# A minibinder against a Mesorhizobium HpcH/HpaI aldolase

A proline marks this site, its rigid ring set in a helical stretch beside a leucine and a glutamine. It belongs to the target, an HpcH/HpaI aldolase/citrate lyase family protein from an unclassified Mesorhizobium. All structures and binding outcomes here are predicted by computation, and none is measured.

Target sequence: MIKNTVPVVERPTSVLRWRSLLFVPAHVPRFVEAAHERGADGVILDLEDSVPQDQKDEARRRLPESVAKVGRKRKSVLVRVNRGLRALAADLDAAVMAGVDALVLPKTDSAELVSEIANAVSELERERNLSLGRIRFLAQIETPGALQRLAAIATAHPRMVAMALGPEDFSAAVGGALDSTFY

Starting 93-residue binder: MPRLVAEARVRDADGRLVLVEVYQDGDDVVVDVNGSERRRVRLSDSDDAIEVTYFELGGLEIYVVQLPRNRVVVAIFDEDEKMLKLLPFRVRR

A model of the two together, with the target as the first chain:
């Protein structure tokens, strides 16, 4: 659906290749149910801009079921988290589980914040007996400041395996595939 | 000979249409605004480089972003830091 507006840059050492990612609002069960039938390489279960504020707790509560549903056909399962400190903490608590391959970090503009999120994810992986470092990061880069710091963000932590440069709005992904291509 | 690799028409913060043309000239990326103002950016030799060059040109804020595997993105913002366009392309080396 939004195929040519979100370029994804994979690090050269990454083995994960996401040519198309389908955004799904995590609070809408019928979209989650339909997502496994689409042809995308992975599904982004969104807790951020496609989810109204008063539905974010419900989206979090549904994540274990949603992850299980969308991950069944060898698709990568990603979760897009929120940026606010309290929301981010709740999102990480909900999203760090078996079956989640990566987090999408919206509006990433700080290498330091990436490192702090990585530390929190590592703590949760340890507490939950998950393989340390298994959950990777995809950063969305949208501001001039983030572009100026791009190299630092890209190398902020080994979990960072991809970056998407460009538009922040994936709300039109319902019922379609979002491809990220480099031309 | 420089090769046209991308172009866009955008509106600046004053609402004026601006034509941005991007050329590859060997190891350089050349950004031209309205056929009259231009900047040349030398790309890093490294095939895994991530490098960003910023300049103002024709009332726009322009970032030339070199990415690994011969990829470049020219990111165009207006003076209010609103993203107007991303122009991705590959360079030949």
């Amino acid at each position: 659906m939004i195929k040519n507006t979100v370029p994804v840059v994979e690090r050269p050492t990454s083995v994960l290749r996401w040519r198309s990612l389908l955004f799904v609002p995590a609070h809408v069960p019928r979209f989650v149910e339909a997502a496994h039938e689409r042809g995308a390489d992975g599904v982004i279960l969104d807790l951020e801009d496609s989810v109204p504020q008063d539905q974010k707790d419900e989206a979090r509560r549904r994540l274990p079921e949603s992850v299980a549903k969308v991950g069944r056909k060898r698709k990568s399962v990603l979760v897009r988290v929120n940026r606010g400190l309290r929301a981010l903490a709740a999102d990480l608590d909900a999203a760090v589980m078996a079956g989640v391959d990566a987090l999408v970090l919206p509006k990433t503009d700080s290498a330091e914040l990436v490192s702090e999120i990585a530390n929190a994810v590592s703590e949760l992986e340890r507490e939950r007996n998950l393989s340390l470092g298994r959950i990777r990061f995809l950063a969305q880069i949208e501001t001039p400041g983030a572009l100026q710091r791009l190299a630092a963000i890209a190398t902020a932590h080994p979990r960072m395996v991809a970056m998407a440069l460009g538009p922040e709005d994936f709300s039109a992904a319902v019922g379609g595939a979002l491809d990220s291509t480099f031309y | 000979m420089p090769r046209l690799v991308a172009e866009a028409r955008v509106r600046d913060a004053d609402g004026r249409l601006v034509l941005v043309e991007v050329y590859q000239d060997g190891d350089d990326v050349v950004v031209d605004v309205n056929g009259s103002e231009r900047r040349r950016v030398r790309l890093s030799d490294s095939d895994d480089a991530i490098e960003v060059t910023y300049f103002e040109l024709g009332g726009l804020e322009i970032y030339v972003v070199q990415l690994p595997r011969n990829r470049v993105v020219v990111a165009i913002f207006d003076e209010d830091e609103k993203m107007l366009k991303l122009l991705p392309f590959r360079v030949r080396r």

That proline is Pro144. The binder's Tyr63 and Phe77 lie against it and Leu147, with Glu81 alongside. Binder Ile50 rests on Leu150 and Ala151, while Val73 and Leu86 meet Leu165. Residues numbered above 93 are the target's, and lower numbers are the binder's unless stated otherwise. Each candidate is compared with the parent sequence, the best design up to that point.

## The target's tail and the Pro144 patch

R71Y/A75S scores below the parent sequence. On strand 7, Arg71 only grazes the target's N-terminal stretch, whereas Tyr71 packs against Phe182 and Tyr183 and hydrogen-bonds to the Tyr183 backbone. Ser75 brushes Leu147, as the alanine does. The binder shifts, so the new contacts may come at the expense of the overall fit.

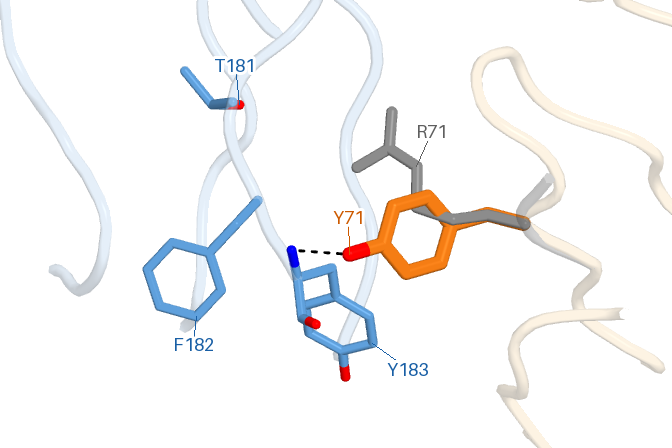
R71Y near Thr181, Phe182 and Tyr183, with the old side chain gray, the new one orange and target residues blue. Dashes in these pictures mark polar contacts in a single prediction; the description keeps to bonds found in a majority of the models.

F77Y/R90Y is a poorer predicted binder. Tyr90, on strand 8, reaches Leu178 and Phe182, and its backbone pairs with that of Tyr183. The pose moves, and Tyr77 holds Pro144 but gives up Thr143 and Leu147. Although Leu84 picks up Leu147, Val73, Glu81 and Met83 lose contacts. Central packing seems to be traded for a grip on the tail.

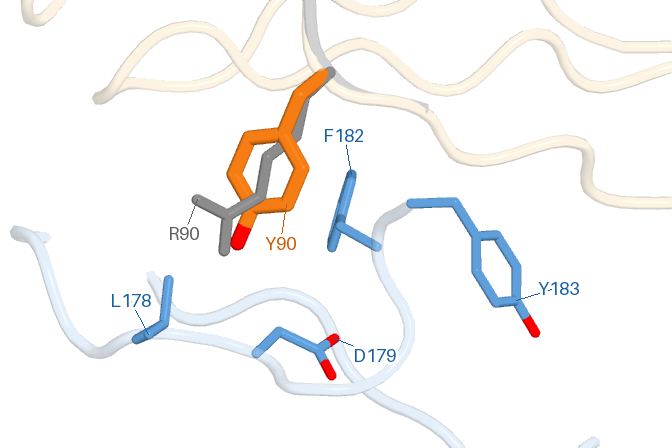
R90Y beside Leu178, Asp179, Phe182 and Tyr183.

With Y63W/E81K, the modelled interface deteriorates sharply. No reliable placement of the binder emerges. Both original residues touch Pro144, and Tyr63, on strand 6, also covers Leu147 and hydrogen-bonds to Gln148. An oversized indole or the charge reversal in the loop could be responsible.

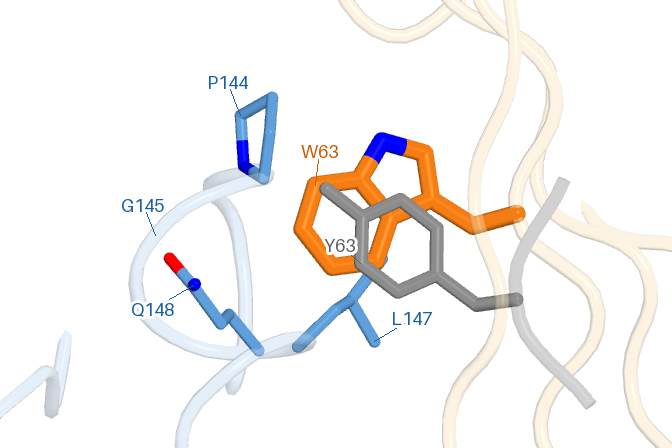
Y63W with Pro144, Leu147 and Gln148.

## The helical face and its surroundings

I50L/R90E scores about level with the parent sequence. Leu50 keeps Leu150 and exchanges Ala151 for Met163 as the pose adjusts, while Glu90 drops the arginine's faint contact with Tyr183. This loop position appears to accept either aliphatic shape.

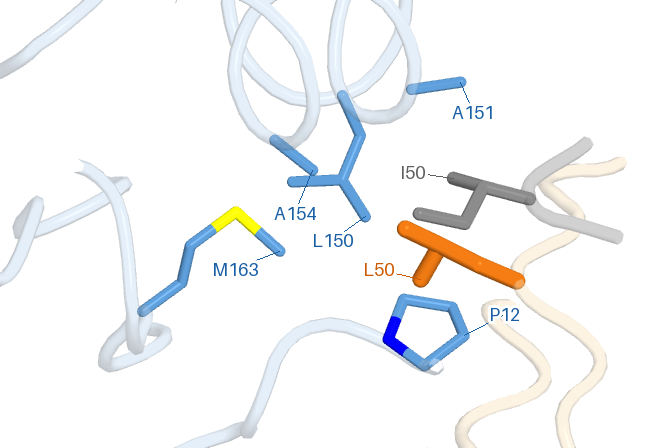
I50L among Leu150, Ala151, Ala154 and Met163.

A49P/K85D is expected to be a stronger binder, and it becomes the parent sequence. Neither position touches the target consistently, before or after, though Pro88 gains packing on Phe182. Proline may stiffen the loop leading into Ile50, but the direct contacts do not explain the gain.

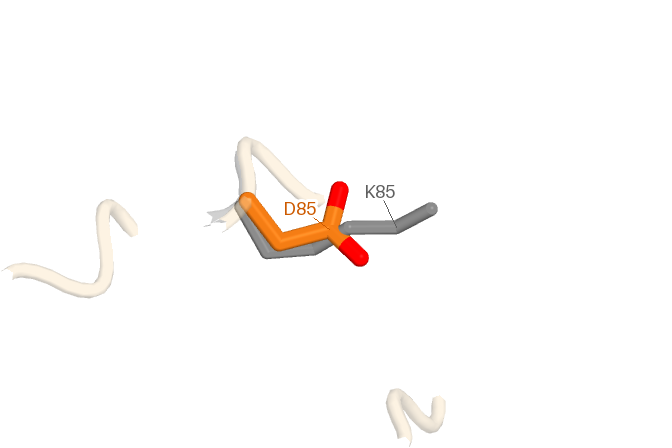
K85D, with no target residue close enough to draw.

With E7Q/Y63F, the modelled interface improves, and both edits are carried forward. Position 7, on strand 1, makes no stable contact. Phe63 retains the packing on Pro144, Leu147 and Gln148 but lacks the hydroxyl that bonds to Gln148. Pro68 also leaves the target's Pro12, and Arg90 loses a hydrogen bond to the Tyr183 backbone. The ring seems to be what matters at 63, although the gain cannot be assigned to one edit.

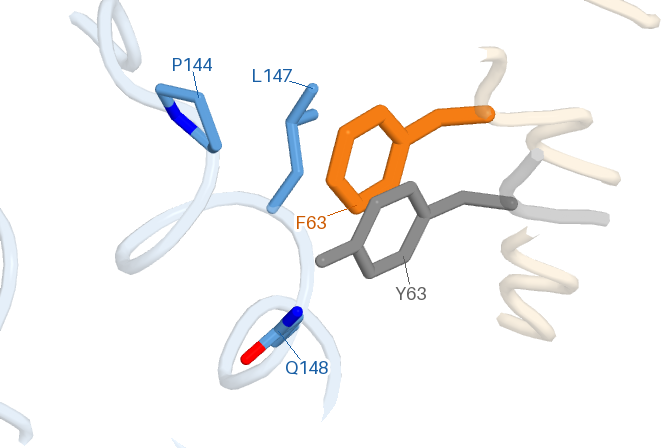
Y63F against Pro144, Leu147 and Gln148.

E81V/P88I scores far below the parent sequence. Val81 still packs on Pro144, Ile88 reaches Phe182 where the proline now has no lasting contact, and Pro68 regains the target's Pro12. These contacts do not account for the fall. Pro88 may help shape strand 8, or Glu81 may matter, since both candidates that replace it fare much worse.

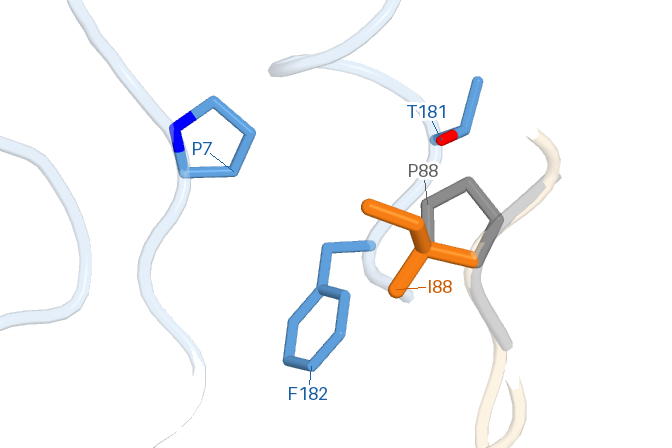
P88I near the target's Pro7, Thr181 and Phe182.

## The strand around Leu165

V65I/L86H is expected to be a weaker binder. Ile65, on strand 6, firms up a light contact with Leu147, while Val52 loses its own. On strand 8, Leu86 packs against Leu165 and Phe170, but His86 only skims Leu165 and Tyr183. A polar imidazole is probably a poor substitute on this hydrophobic surface.

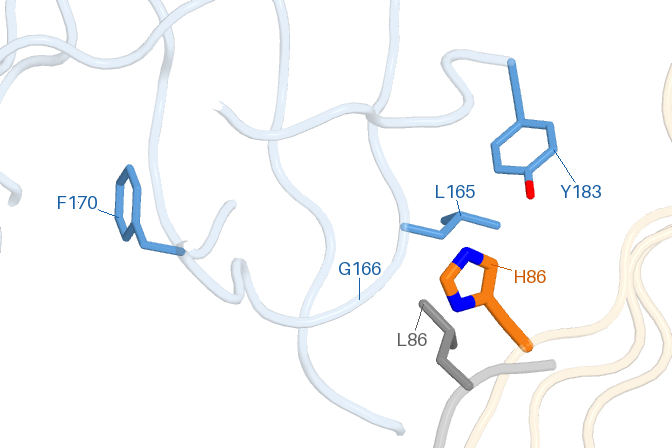
L86H beside Leu165, Gly166, Phe170 and Tyr183.

L67W/F77V is a much poorer predicted binder. Leu67 makes only glancing contacts, whereas Trp67 spreads over Met163, Leu165 and Tyr183. The smaller Val77 keeps Pro144 but loses Leu147. As the binder shifts, Ile50 leaves Ala151, Val52 leaves Leu147 and Phe63 leaves Pro144. Added bulk at 67, lost bulk at 77, or both may unseat it from the helical face.

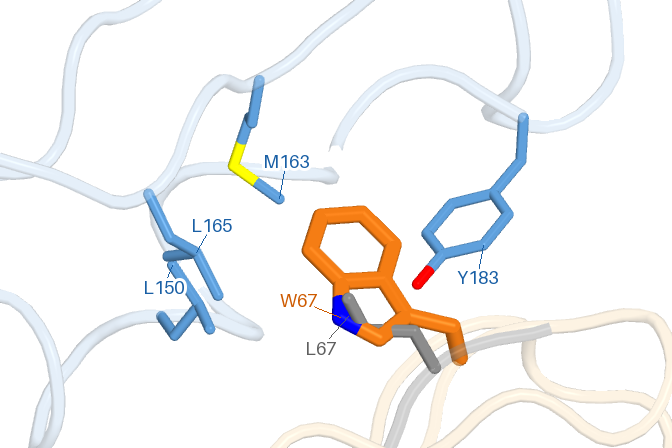
L67W among Leu150, Met163, Leu165 and Tyr183.

With P68M/L86R, the modelled interface deteriorates. Met68 loses the proline's slight touch on Tyr183. Arg86 packs on Leu165 and hydrogen-bonds to its backbone, but Phe170 is released, the pose changes and Val52 comes off Leu147. Together with the histidine result, this suggests that 86 prefers a nonpolar side chain, though neither edit is tested alone.

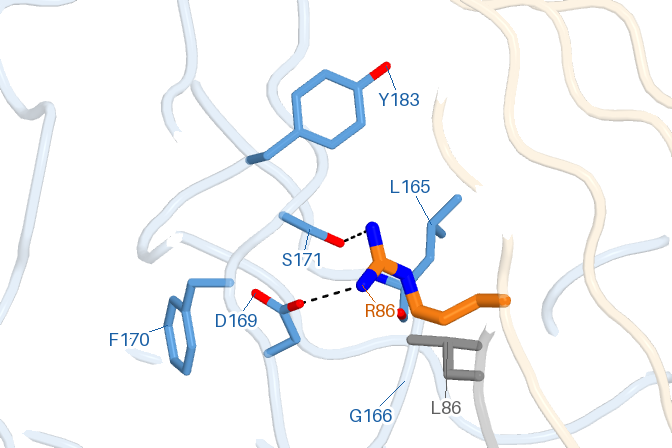
L86R near Leu165, Gly166, Asp169 and Phe170.

## The rim near Phe170 and Tyr183

R38E/D85K leaves the modelled interface essentially unchanged. Position 38, on strand 4, has no persistent contact with either charge, and Lys85 loses the aspartate's marginal contact with Phe170. Restoring the lysine at no evident cost hints that Asp85 is not the main source of the A49P/K85D gain.

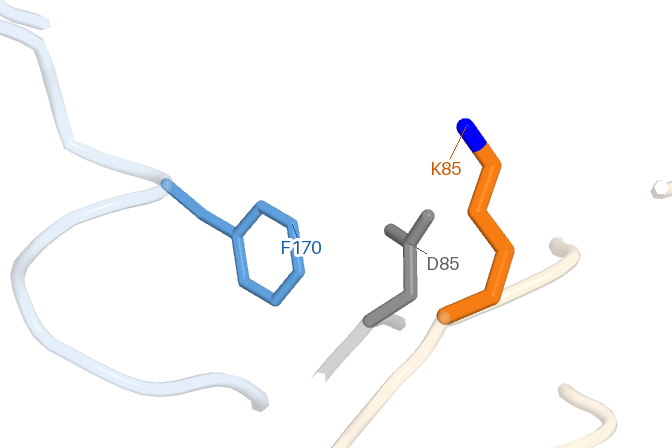
D85K near Phe170.

L84K/D85K scores much the same as the parent sequence. Both strand 8 positions just brush Phe170 before and after, and Val52 loses Leu147. Unlike Leu86, these residues contribute little packing, which may be why lysines are tolerated.

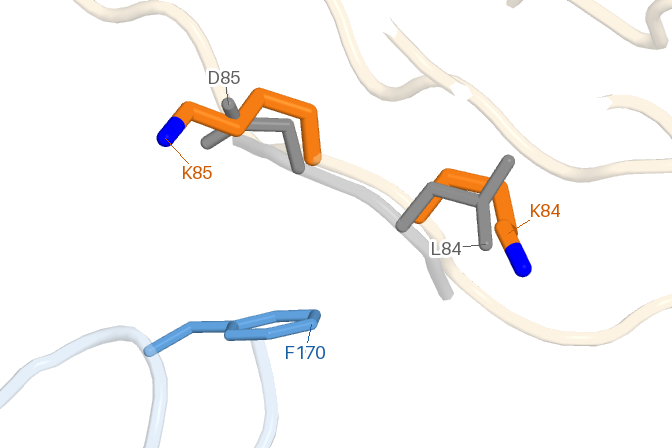
L84K/D85K beside Phe170.

L67I/R69K is a comparable predicted binder. Ile67 packs on the target's Val9 instead of grazing Leu150 and Leu165. In the adjoining loop, Lys69 trades a faint Tyr183 contact for a place near the target's Arg17, which carries the same charge. Any packing benefit and repulsion are apparently small or offsetting.

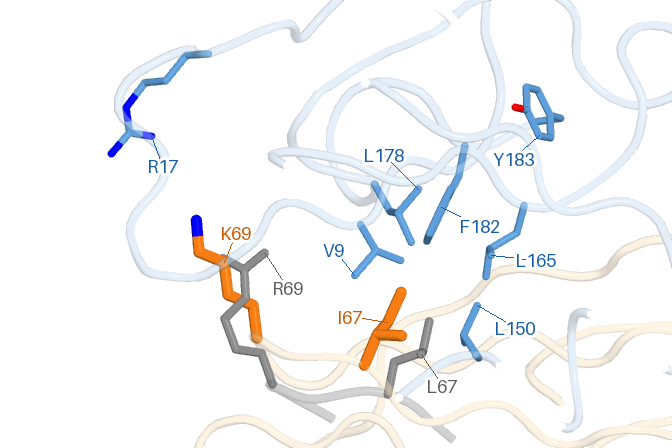
L67I/R69K with the target's Val9, Arg17, Leu165 and Tyr183.

For I50V/R71I, predicted binding holds about steady. The shorter Val50 still covers Leu150 and Ala151, again suggesting latitude among aliphatic residues. Ile71 gives up the arginine's loose contacts with Ser180, Phe182 and Tyr183, which therefore seem dispensable.

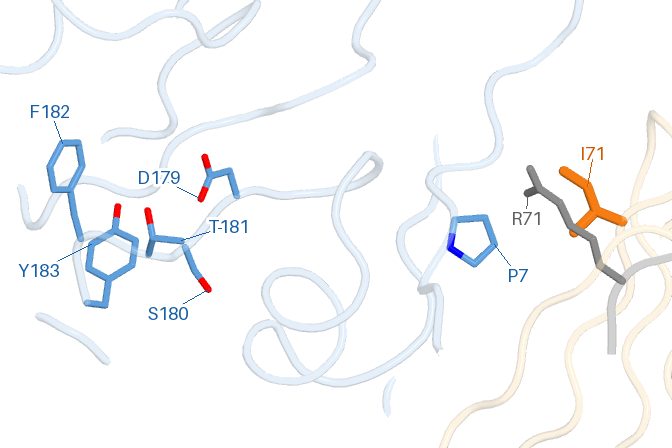
R71I near Ser180, Phe182 and Tyr183.

## Pro144, Leu147 and Gln148

Y54E/E61R scores above the parent sequence and replaces it. Neither original residue contacts the target steadily. Glu54, on strand 5, now hydrogen-bonds to Gln148, whose amide suits a carboxylate partner. Arg61, on strand 6, packs against Pro144, as its long aliphatic stem allows. Either or both may explain the gain, which comes even though Val52 loses Leu147.

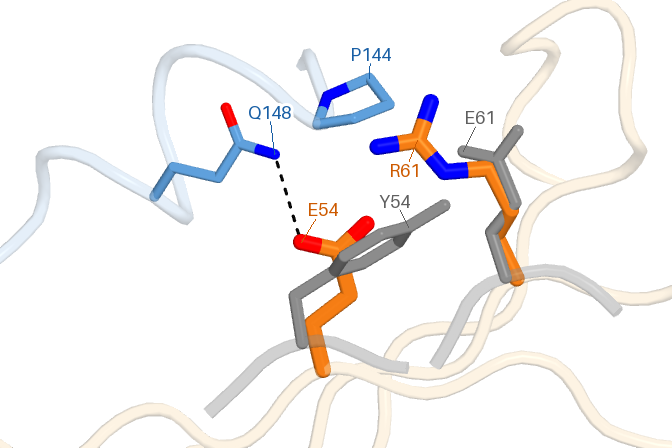
Y54E/E61R with Pro144 and Gln148.

F77Y/L84V is expected to bind about as well as the parent sequence. Tyr77 preserves the packing on Thr143, Pro144 and Leu147 and adds a hydrogen bond to the Glu142 backbone, while Val84 only grazes Phe170. Tyrosine can thus fit here, so the F77Y/R90Y decline may reflect Tyr90 or the different parent sequence.

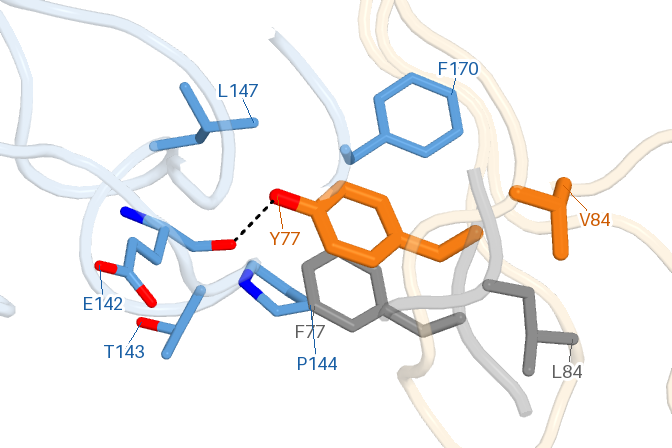
F77Y/L84V with Glu142, Thr143, Pro144, Leu147 and Phe170.

D48N/V65I makes no appreciable difference to the modelled interface. Asn48, in a loop, packs on the target's Pro12, whereas the aspartate only nears Asp179. Ile65 again settles on Leu147, and Val73 gains Phe182. Tolerance of Ile65 here points toward His86 as the likelier problem in V65I/L86H.

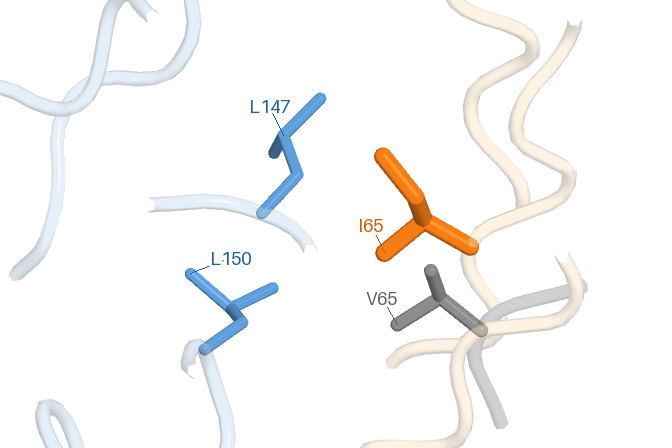
V65I beside Leu147 and Leu150.

## What the target wants

The best design carries E7Q/A49P/Y54E/E61R/Y63F/K85D. It scores far above the starting binder, and its interface is predicted with confidence.

Final sequence: MPRLVAQARVRDADGRLVLVEVYQDGDDVVVDVNGSERRRVRLSDSDDPIEVTEFELGGLRIFVVQLPRNRVVVAIFDEDEKMLDLLPFRVRR

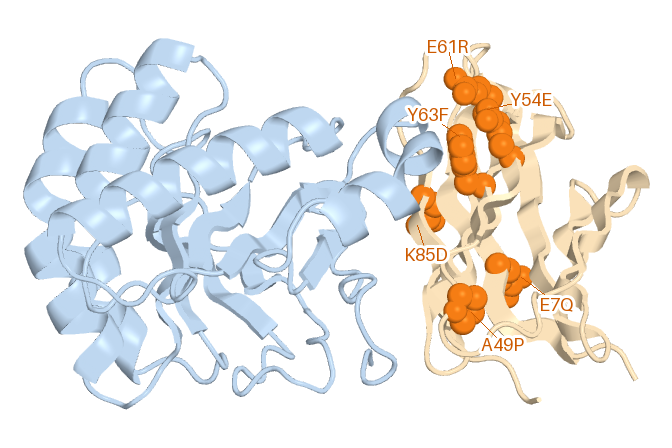
The final complex, with the target pale blue, the binder pale orange and side chains that differ from the start as orange spheres.

The predictions favor aromatic rings over Pro144 and Leu147: phenylalanine at binder position 63, and phenylalanine or tyrosine at 77. Around them, they favor Glu54 bonding to Gln148, with Arg61 and Glu81 against Pro144. Position 50 accepts isoleucine, leucine or valine against Leu150, with Val52 alongside. Leu165 is served by the nonpolar Val73 and Leu86, and Met83 covers Gly166, Pro167 and Phe170. Pro49 and Pro88 are worth keeping, perhaps for backbone shape, while 38, 84 and 85 appear permissive.

Because edits come in pairs, the cautions are inferences. The predictions disfavor tryptophan at 63, valine at 77, polar residues at 86 and replacement of Glu81. They also disfavor large aromatics at 67, 71 or 90, which gain contacts with the target's tail but accompany a shifted pose and weaker predicted binding.